# Mutating a nanobody against an Acidobacteriota Rieske domain-containing protein

Target, a Rieske domain-containing protein from Acidobacteriota (possibly one domain of it): MADFVKVADVSEVGPGSVKQITAKGKVIALCNVGGKFYALDNVCVHRGGPLSEGYLDGNKLECPWHAWQYDVHTGAVTFNPSAKVATYEVKVEGSEVLVAV

Starting nanobody (VHH): EVQLQASGGGLVQAGGSLRLSCAASGRTFDDLTMAWFRQAPGKEREFVTAIGPEYDLTSYTDSVKGRFTISRDNAKNTVYLEMNSLKPEDTAVYYCATAEHLGLFGLRNANRVEYWGQGTQVTVSS

Predicted starting complex, target first:
Amino acid sequence: MADFVKVADVSEVGPGSVKQITAKGKVIALCNVGGKFYALDNVCVHRGGPLSEGYLDGNKLECPWHAWQYDVHTGAVTFNPSAKVATYEVKVEGSEVLVAV
Amino acid sequence: EVQLQASGGGLVQAGGSLRLSCAASGRTFDDLTMAWFRQAPGKEREFVTAIGPEYDLTSYTDSVKGRFTISRDNAKNTVYLEMNSLKPEDTAVYYCATAEHLGLFGLRNANRVEYWGQGTQVTVSS
């Protein structure tokens, strides 16, 4: 059973921004897409690049190493949907962002 | 360490074509995202296009889609910009650009560029 863990205040991750967070030893890229939050495993499936150091364009998160792009809803690589990273459920309570890990 | 040399600019009539080249030295660029920016008189440098190191991933600003094509030749450490159907509003100094560990989305922002080439002037007469 996954537990929700507070990982950030809403103000720490502005719209269009990505922040690295750690919850129960899992390193996660926390994305704010137009005020809605998504959480992906931080390790790019290609060669392990840190997704949280990349940039968003809409619902796509780009790894900074080789520009592999991920759909933040599904964690799937956009040009190869059979490759994906884990996603985590996110909820916002008041000013707090919580991730289920 | 990375040095970029852009060339191929010139004067062309509207509707014409030009091919720009950007040769890189100081290291291979086969793992770098490469971009072109342009700066019209009195304006800020603006993103034109970029190409990723793998899978022919490219990005274009809307005003050039369908007219400009970016490509790369890693054996020659060179990136190209084929410009077709040129318009007077394409008149600008064109710069090639790159940075360590930035992809197509990150390199769209000129403030994140680490290495700029010297510019090459493109002038499109009406």

The target site combined strand residues (Tyr55, Leu56, Asp57, Lys60, Glu62, Ala67, Trp68, Gln69) with loop residues (His46, Pro64, Trp65, His66, Phe79). The nanobody's CDR3 lay against the strands and Pro64 and Trp65, while CDR2 reached His46, His66, Trp68 and Phe79.

Every structure and binding outcome here was predicted by computation, not measured. Numbering is sequential along each chain, and mutations are always in the nanobody. Each mutant was made from, and compared with, the best design so far.

## Asp31→Asn + Leu102→Phe

Asp31 in CDR1 grazed target Trp65. Leu102 in CDR3 packed against target Tyr55 and made a backbone hydrogen bond to Pro64. The mutant ranked far lower, with no reliable binding pose. A rigid ring may have crowded the leucine's space, though the lost charge could also have mattered.

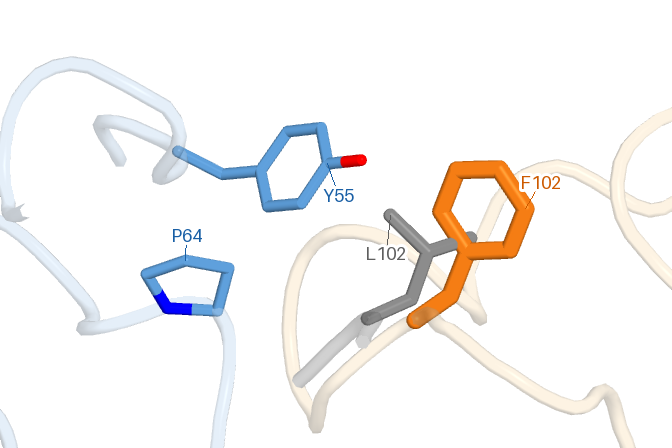
Leu102→Phe beside target Tyr55 and Pro64, with the old side chain gray, the new one orange and target residues blue. Only one of the repeated predictions is pictured each time, with dashes for its possible hydrogen bonds; some don't hold up in repeat predictions, and the text doesn't count them.

## Tyr55→Gln + Phe105→Trp

The nanobody's Tyr55, in CDR2, rested on target Trp68 and Phe79. Phe105 in CDR3 lay against target Tyr55, Leu56, Asp57, Lys60, Glu62 and Gln69, its backbone hydrogen-bonded to Glu62. This was a much poorer predicted binder, and could not be docked convincingly. Tryptophan may have been too large for such a closely surrounded spot.

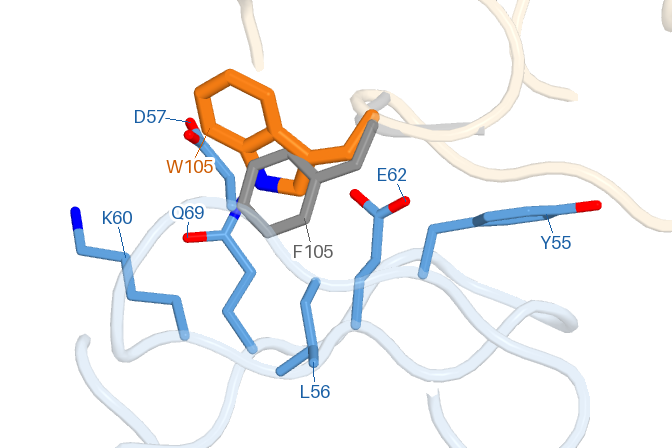
Phe105→Trp, overlaid on the earlier pose, among target Tyr55, Leu56, Asp57, Lys60, Glu62 and Gln69.

## Tyr55→Ala + Leu104→His

Besides the CDR2 tyrosine on target Trp68 and Phe79, this changed CDR3 Leu104, whose backbone hydrogen-bonded to target Glu62. The pair was predicted to weaken binding greatly, and no trustworthy pose emerged. Histidine has the same backbone, so that bond alone does not explain the result.

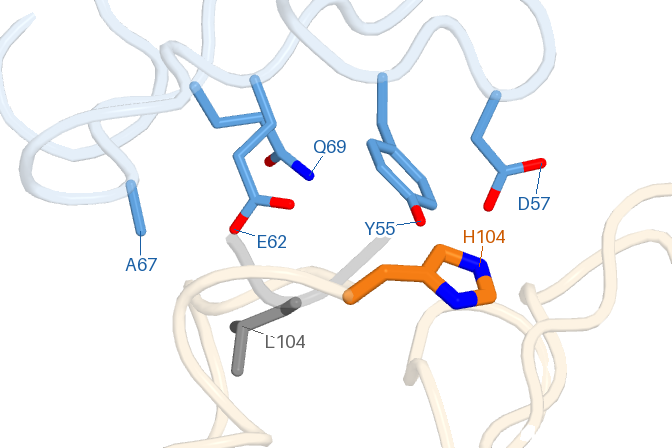
Leu104→His near target Tyr55, Asp57, Glu62, Ala67 and Gln69.

## Leu57→Asn + Phe105→Leu

Leu57 in CDR2 touched target Phe79, and Phe105 covered the strand patch from target Tyr55 to Gln69. The mutant ranked far lower and had no dependable pose. Both mutations removed nonpolar surface, which plausibly loosened two loops at once.

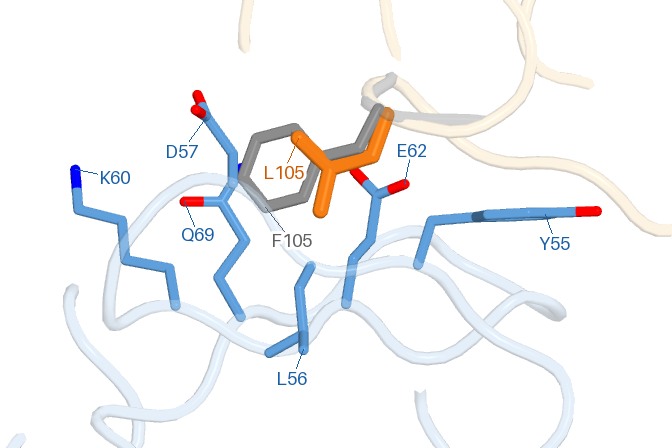
Phe105→Leu, overlaid on the earlier pose, with target Tyr55, Leu56, Asp57, Lys60, Glu62 and Gln69.

## Gly52→Ser + Tyr55→Ala

In CDR2, Gly52 had no consistent target contact, while Tyr55 lay on target Trp68 and Phe79. This mutant was a better predicted binder and became the best design so far.

Ser52 brushed target His66 and Ala67, and Ala55 made no lasting contact. Elsewhere, nanobody Asp31 gained a hydrogen bond to His66, Asp56 packed on Phe79, and Leu57 reached Gln69. Removing the ring may have let CDR2 settle differently, perhaps helped by the serine. Since Ala55 was tolerated here, His104 became the likelier cause of the earlier Tyr55→Ala + Leu104→His result.

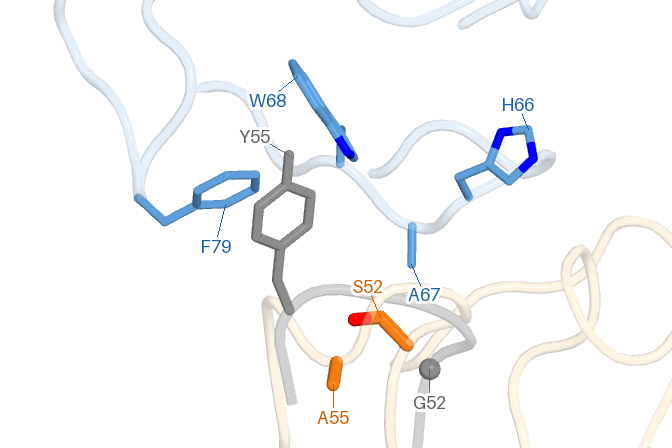
Gly52→Ser + Tyr55→Ala facing target His66, Ala67, Trp68 and Phe79.

## Leu57→Gly + Arg112→Tyr

Leu57 now touched target Gln69 and Phe79, and CDR3 Arg112 both packed against and hydrogen-bonded to target Tyr55. Predicted binding weakened sharply, leaving no credible pose. Glycine offers no side chain for packing, and tyrosine lacks arginine's charge and flexibility, so either could have been responsible.

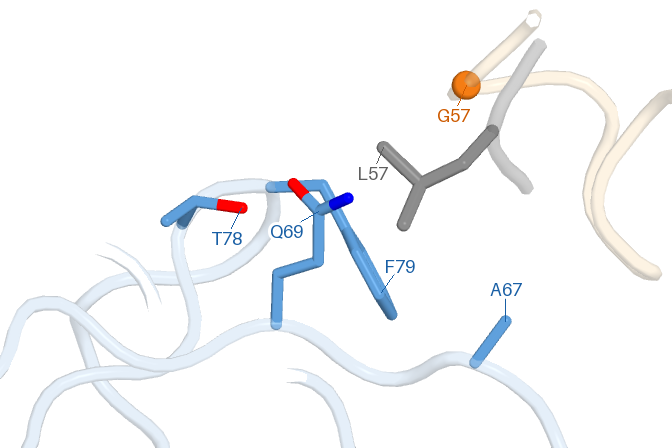
Leu57→Gly near target Ala67, Gln69, Thr78 and Phe79.

## Leu57→Phe + Phe105→Met

Leu57 sat on target Gln69 and Phe79, and Phe105 on the strand patch. The result was a far poorer predicted binder without a settled pose. Both positions stayed hydrophobic, which suggests that shape mattered too: flexible methionine is an imperfect substitute for a flat ring.

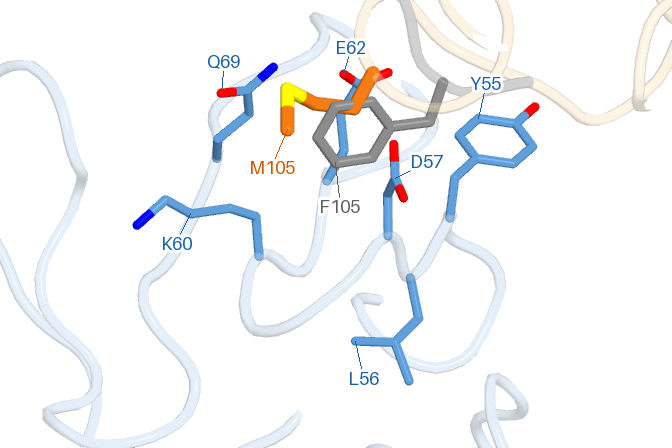
Phe105→Met among target Tyr55, Leu56, Asp57, Lys60, Glu62 and Gln69.

## Asp31→Asn + Phe105→Tyr

Asp31 hydrogen-bonded to target His66, and Phe105 occupied the strand patch. Although both mutations were conservative, the mutant ranked far lower and could not be placed reliably. The added hydroxyl may not have fitted, or the neutral amide may have suited His66 less well.

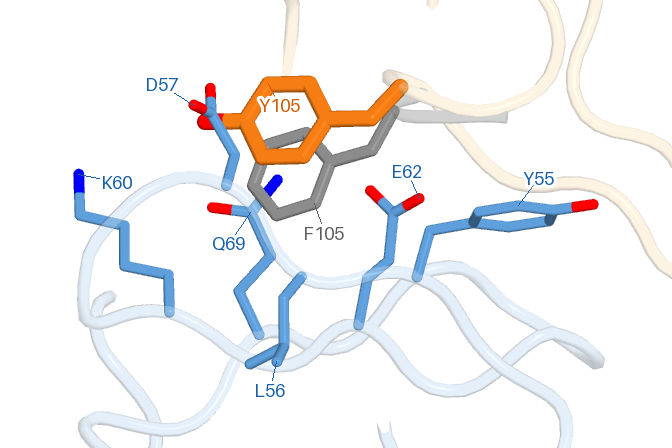
Phe105→Tyr, overlaid on the earlier pose, with target Tyr55, Leu56, Asp57, Lys60, Glu62 and Gln69.

## His101→Arg + Arg108→Pro

In CDR3, His101 packed against target Trp65 and Arg108 formed a salt bridge with target Asp57. These mutations were predicted to weaken binding severely, with no convincing complex. Proline cannot make the salt bridge and constrains the backbone, while arginine may fit Trp65 less well than a compact ring.

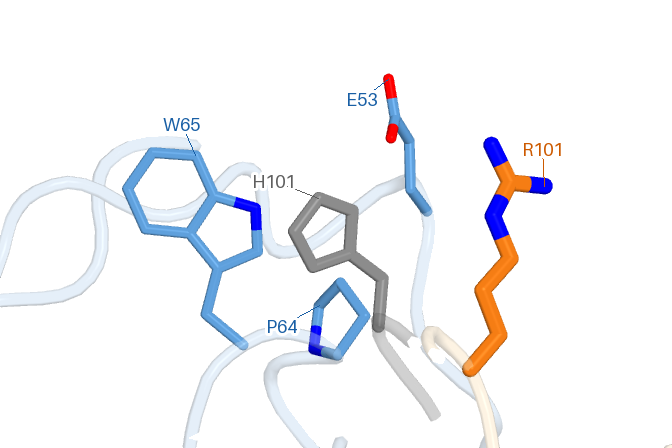
His101→Arg, overlaid on the earlier pose, near target Glu53, Pro64 and Trp65.

## Asp56→Tyr + Phe105→Tyr

Asp56 in CDR2 lay against target Phe79, and Phe105 against the strands. The mutant was a much poorer predicted binder whose pose was uncertain. Tyr105 had now fared badly with two different partners, which pointed toward its hydroxyl without clearing Tyr56.

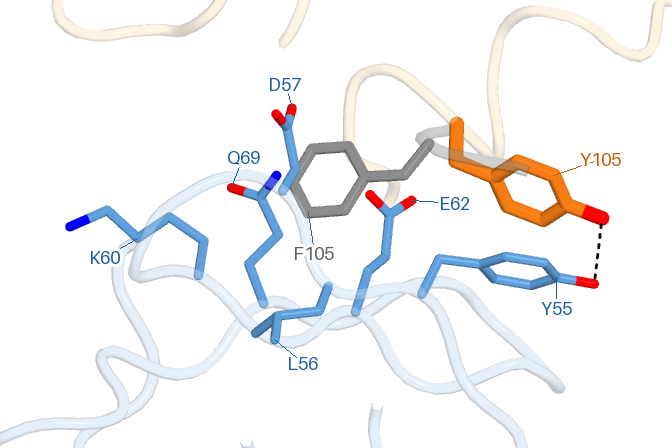
Phe105→Tyr beside target Tyr55, Leu56, Asp57, Lys60, Glu62 and Gln69.

## His101→Arg + Phe105→Arg

His101 rested on target Trp65, and Phe105's neighbors included target Asp57 and Glu62. The double arginine mutant ranked far lower, again lacking a reliable pose. Nearby acids might seem to invite arginine, but this patch probably needed a ring against its nonpolar atoms more than a countercharge. Arg101 may have shared the blame.

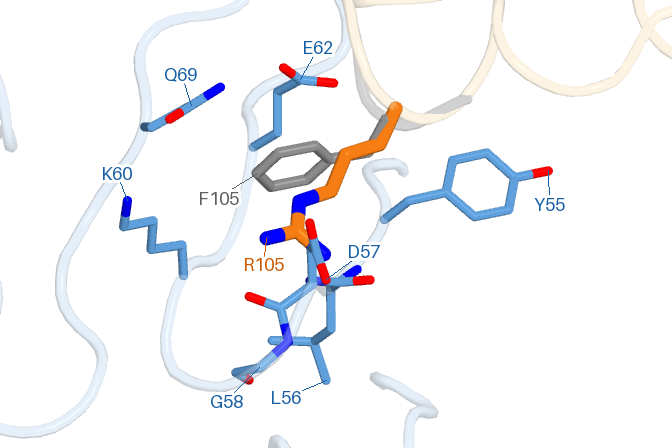
Phe105→Arg, overlaid on the earlier pose, with target Tyr55, Leu56, Asp57, Gly58, Lys60, Glu62 and Gln69.

## Asp31→Glu + Asp56→Ile

Asp31 hydrogen-bonded to target His66, and Asp56 touched target Phe79. The pair was predicted to strengthen binding, and this mutant became the best design so far.

Glu31 kept the His66 bond, Ile56 kept the Phe79 contact, and nanobody Glu54 gained a hydrogen bond to target Trp68. Isoleucine is a more natural neighbor for a phenyl ring than a carboxylate, and glutamate retains the charge with more reach. Either could explain the gain.

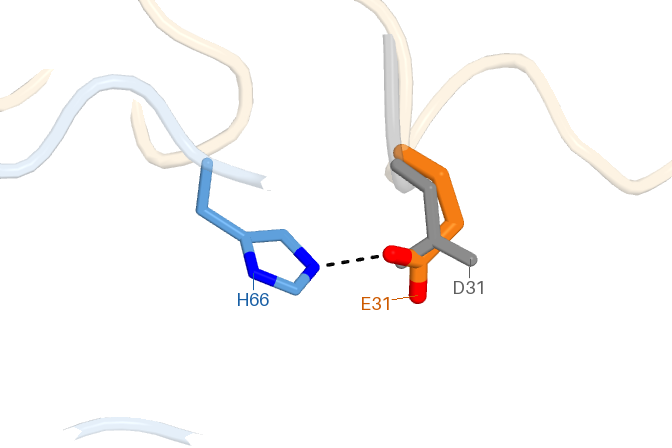
Asp31→Glu next to target His66.

## Ser52→Val + Glu54→Tyr

Ser52 lightly touched target His66 and Ala67, while Glu54, also in CDR2, hydrogen-bonded to target His46 and Trp68. This mutant ranked far lower.

Val52 packed on Ala67, and both Tyr54 and nanobody Glu31 packed on His66, but position 54 lost its hydrogen bonds. The extra packing apparently could not replace a carboxylate that paired with ring NH groups, though valine's bulk may also have hurt.

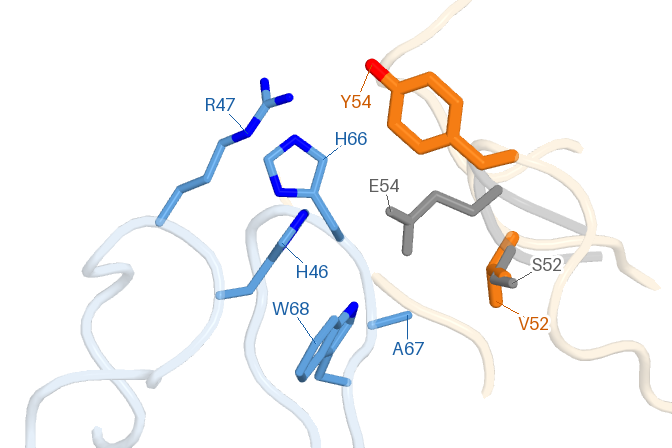
Ser52→Val + Glu54→Tyr near target His46, Arg47, His66, Ala67 and Trp68.

## Leu102→Thr + Gly103→Asp

Leu102 contacted target Tyr55 and the Pro64 backbone, and its CDR3 neighbor Gly103 skimmed target Glu62, Pro64 and Ala67. Binding was predicted to be far weaker, with no dependable pose. Threonine offers less nonpolar surface, and aspartate would add bulk and negative charge close to Glu62.

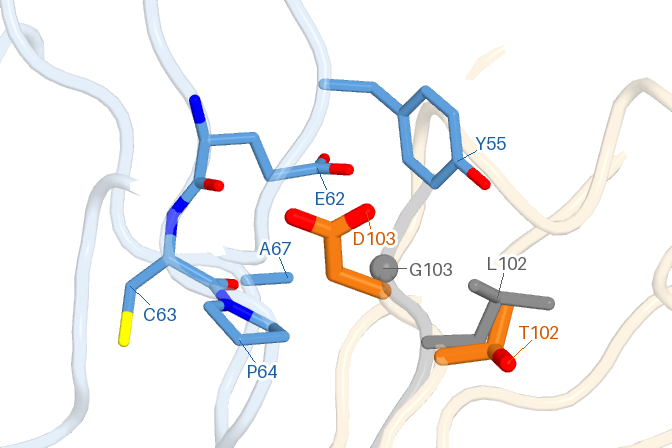
Leu102→Thr + Gly103→Asp, overlaid on the earlier pose, with target Tyr55, Glu62, Cys63, Pro64 and Ala67.

## Glu31→Gln + Arg108→Pro

Glu31 hydrogen-bonded to target His66, and Arg108 paired with target Asp57. The mutant was a poorer predicted binder.

Gln31 only grazed Trp65 and His66, and Pro108 had no consistent contact, so both polar links were gone. The pose survived with Pro108, hinting that Arg101 had contributed to the earlier collapse, although the background design differed.

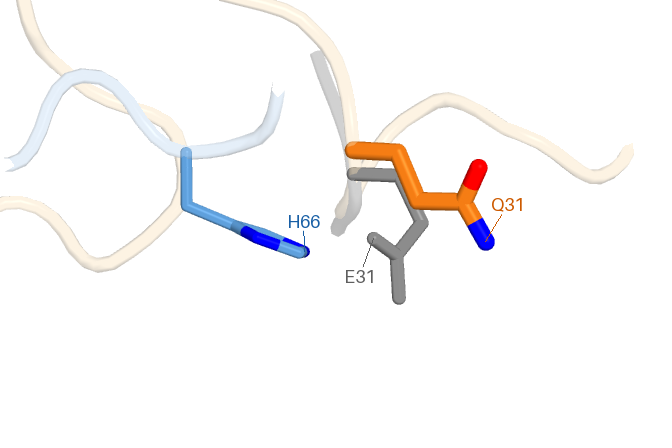
Glu31→Gln beside target His66.

## Leu57→Tyr + Gly106→Val

Leu57 packed on target Gln69 and Phe79, while Gly106 in CDR3 brushed target Tyr55 and Glu62. This mutant ranked lower.

Tyr57 added packing on target Trp68 and hydrogen bonds to Thr78 and the Gln69 backbone, and Val106 packed on target Tyr55. However, the Glu31 bond to target His66, the His101 contact with Trp65 and the Leu102 backbone bond to Pro64 disappeared. The larger side chains probably shifted the nanobody away from that target loop.

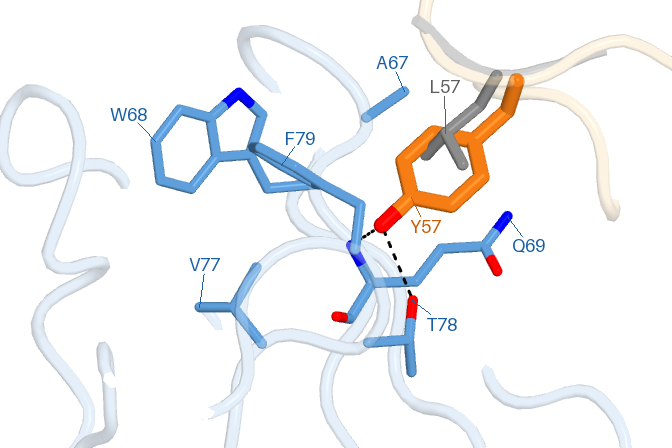
Leu57→Tyr among target Ala67, Trp68, Gln69, Val77, Thr78 and Phe79.

## Leu102→Phe + Leu104→Gln

Leu102 packed on target Tyr55, and the two leucines made backbone hydrogen bonds to target Pro64 and Glu62, respectively. The mutations were predicted to weaken binding greatly, and no credible pose remained. Each position had now fared badly in every pairing, suggesting that these leucines helped position the CDR3 backbone.

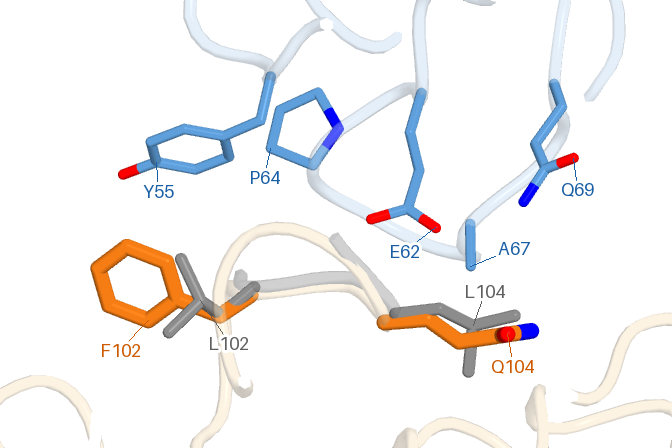
Leu102→Phe + Leu104→Gln near target Tyr55, Glu62, Pro64, Ala67 and Gln69.

## The best design and what the target favors

The best design overall carried Asp31→Glu + Gly52→Ser + Tyr55→Ala + Asp56→Ile. It ranked far higher than the starting nanobody and had a confidently predicted interface.

Final sequence: EVQLQASGGGLVQAGGSLRLSCAASGRTFDELTMAWFRQAPGKEREFVTAISPEAILTSYTDSVKGRFTISRDNAKNTVYLEMNSLKPEDTAVYYCATAEHLGLFGLRNANRVEYWGQGTQVTVSS

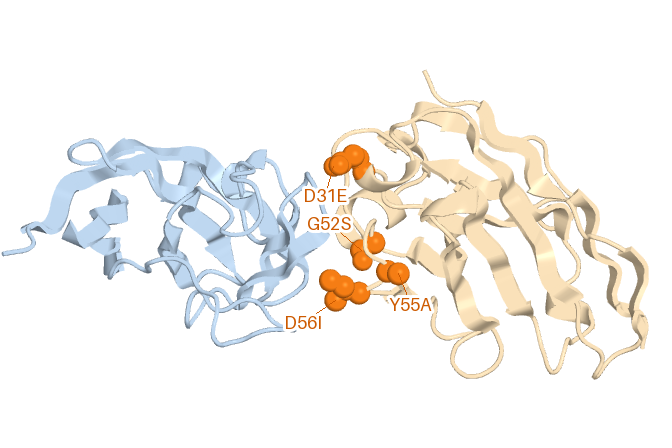
The final complex, with the target pale blue, the nanobody pale orange and the mutated side chains as orange spheres.

All mutations came in pairs, so single-position preferences are inferences. The predictions favored the original CDR3: Phe105 on the strand patch, Leu102 and Leu104 making backbone bonds to target Pro64 and Glu62, and glycines at 103 and 106. Around them, His101 met target Trp65, Arg108 paired with Asp57, and Arg112 engaged target Tyr55.

In CDR1 and CDR2, they favored acids at 31 and 54, facing target His66 and His46/Trp68 respectively, with Pro53 retained against His66. Small residues suited 52 and 55, and aliphatic ones at 56 and 57 suited target Phe79.

The predictions argued against replacing Phe105, even with another aromatic, against neutralizing the acids at 31 and 54, and against adding bulk that gains local contacts while losing those to target Pro64, Trp65 and His66.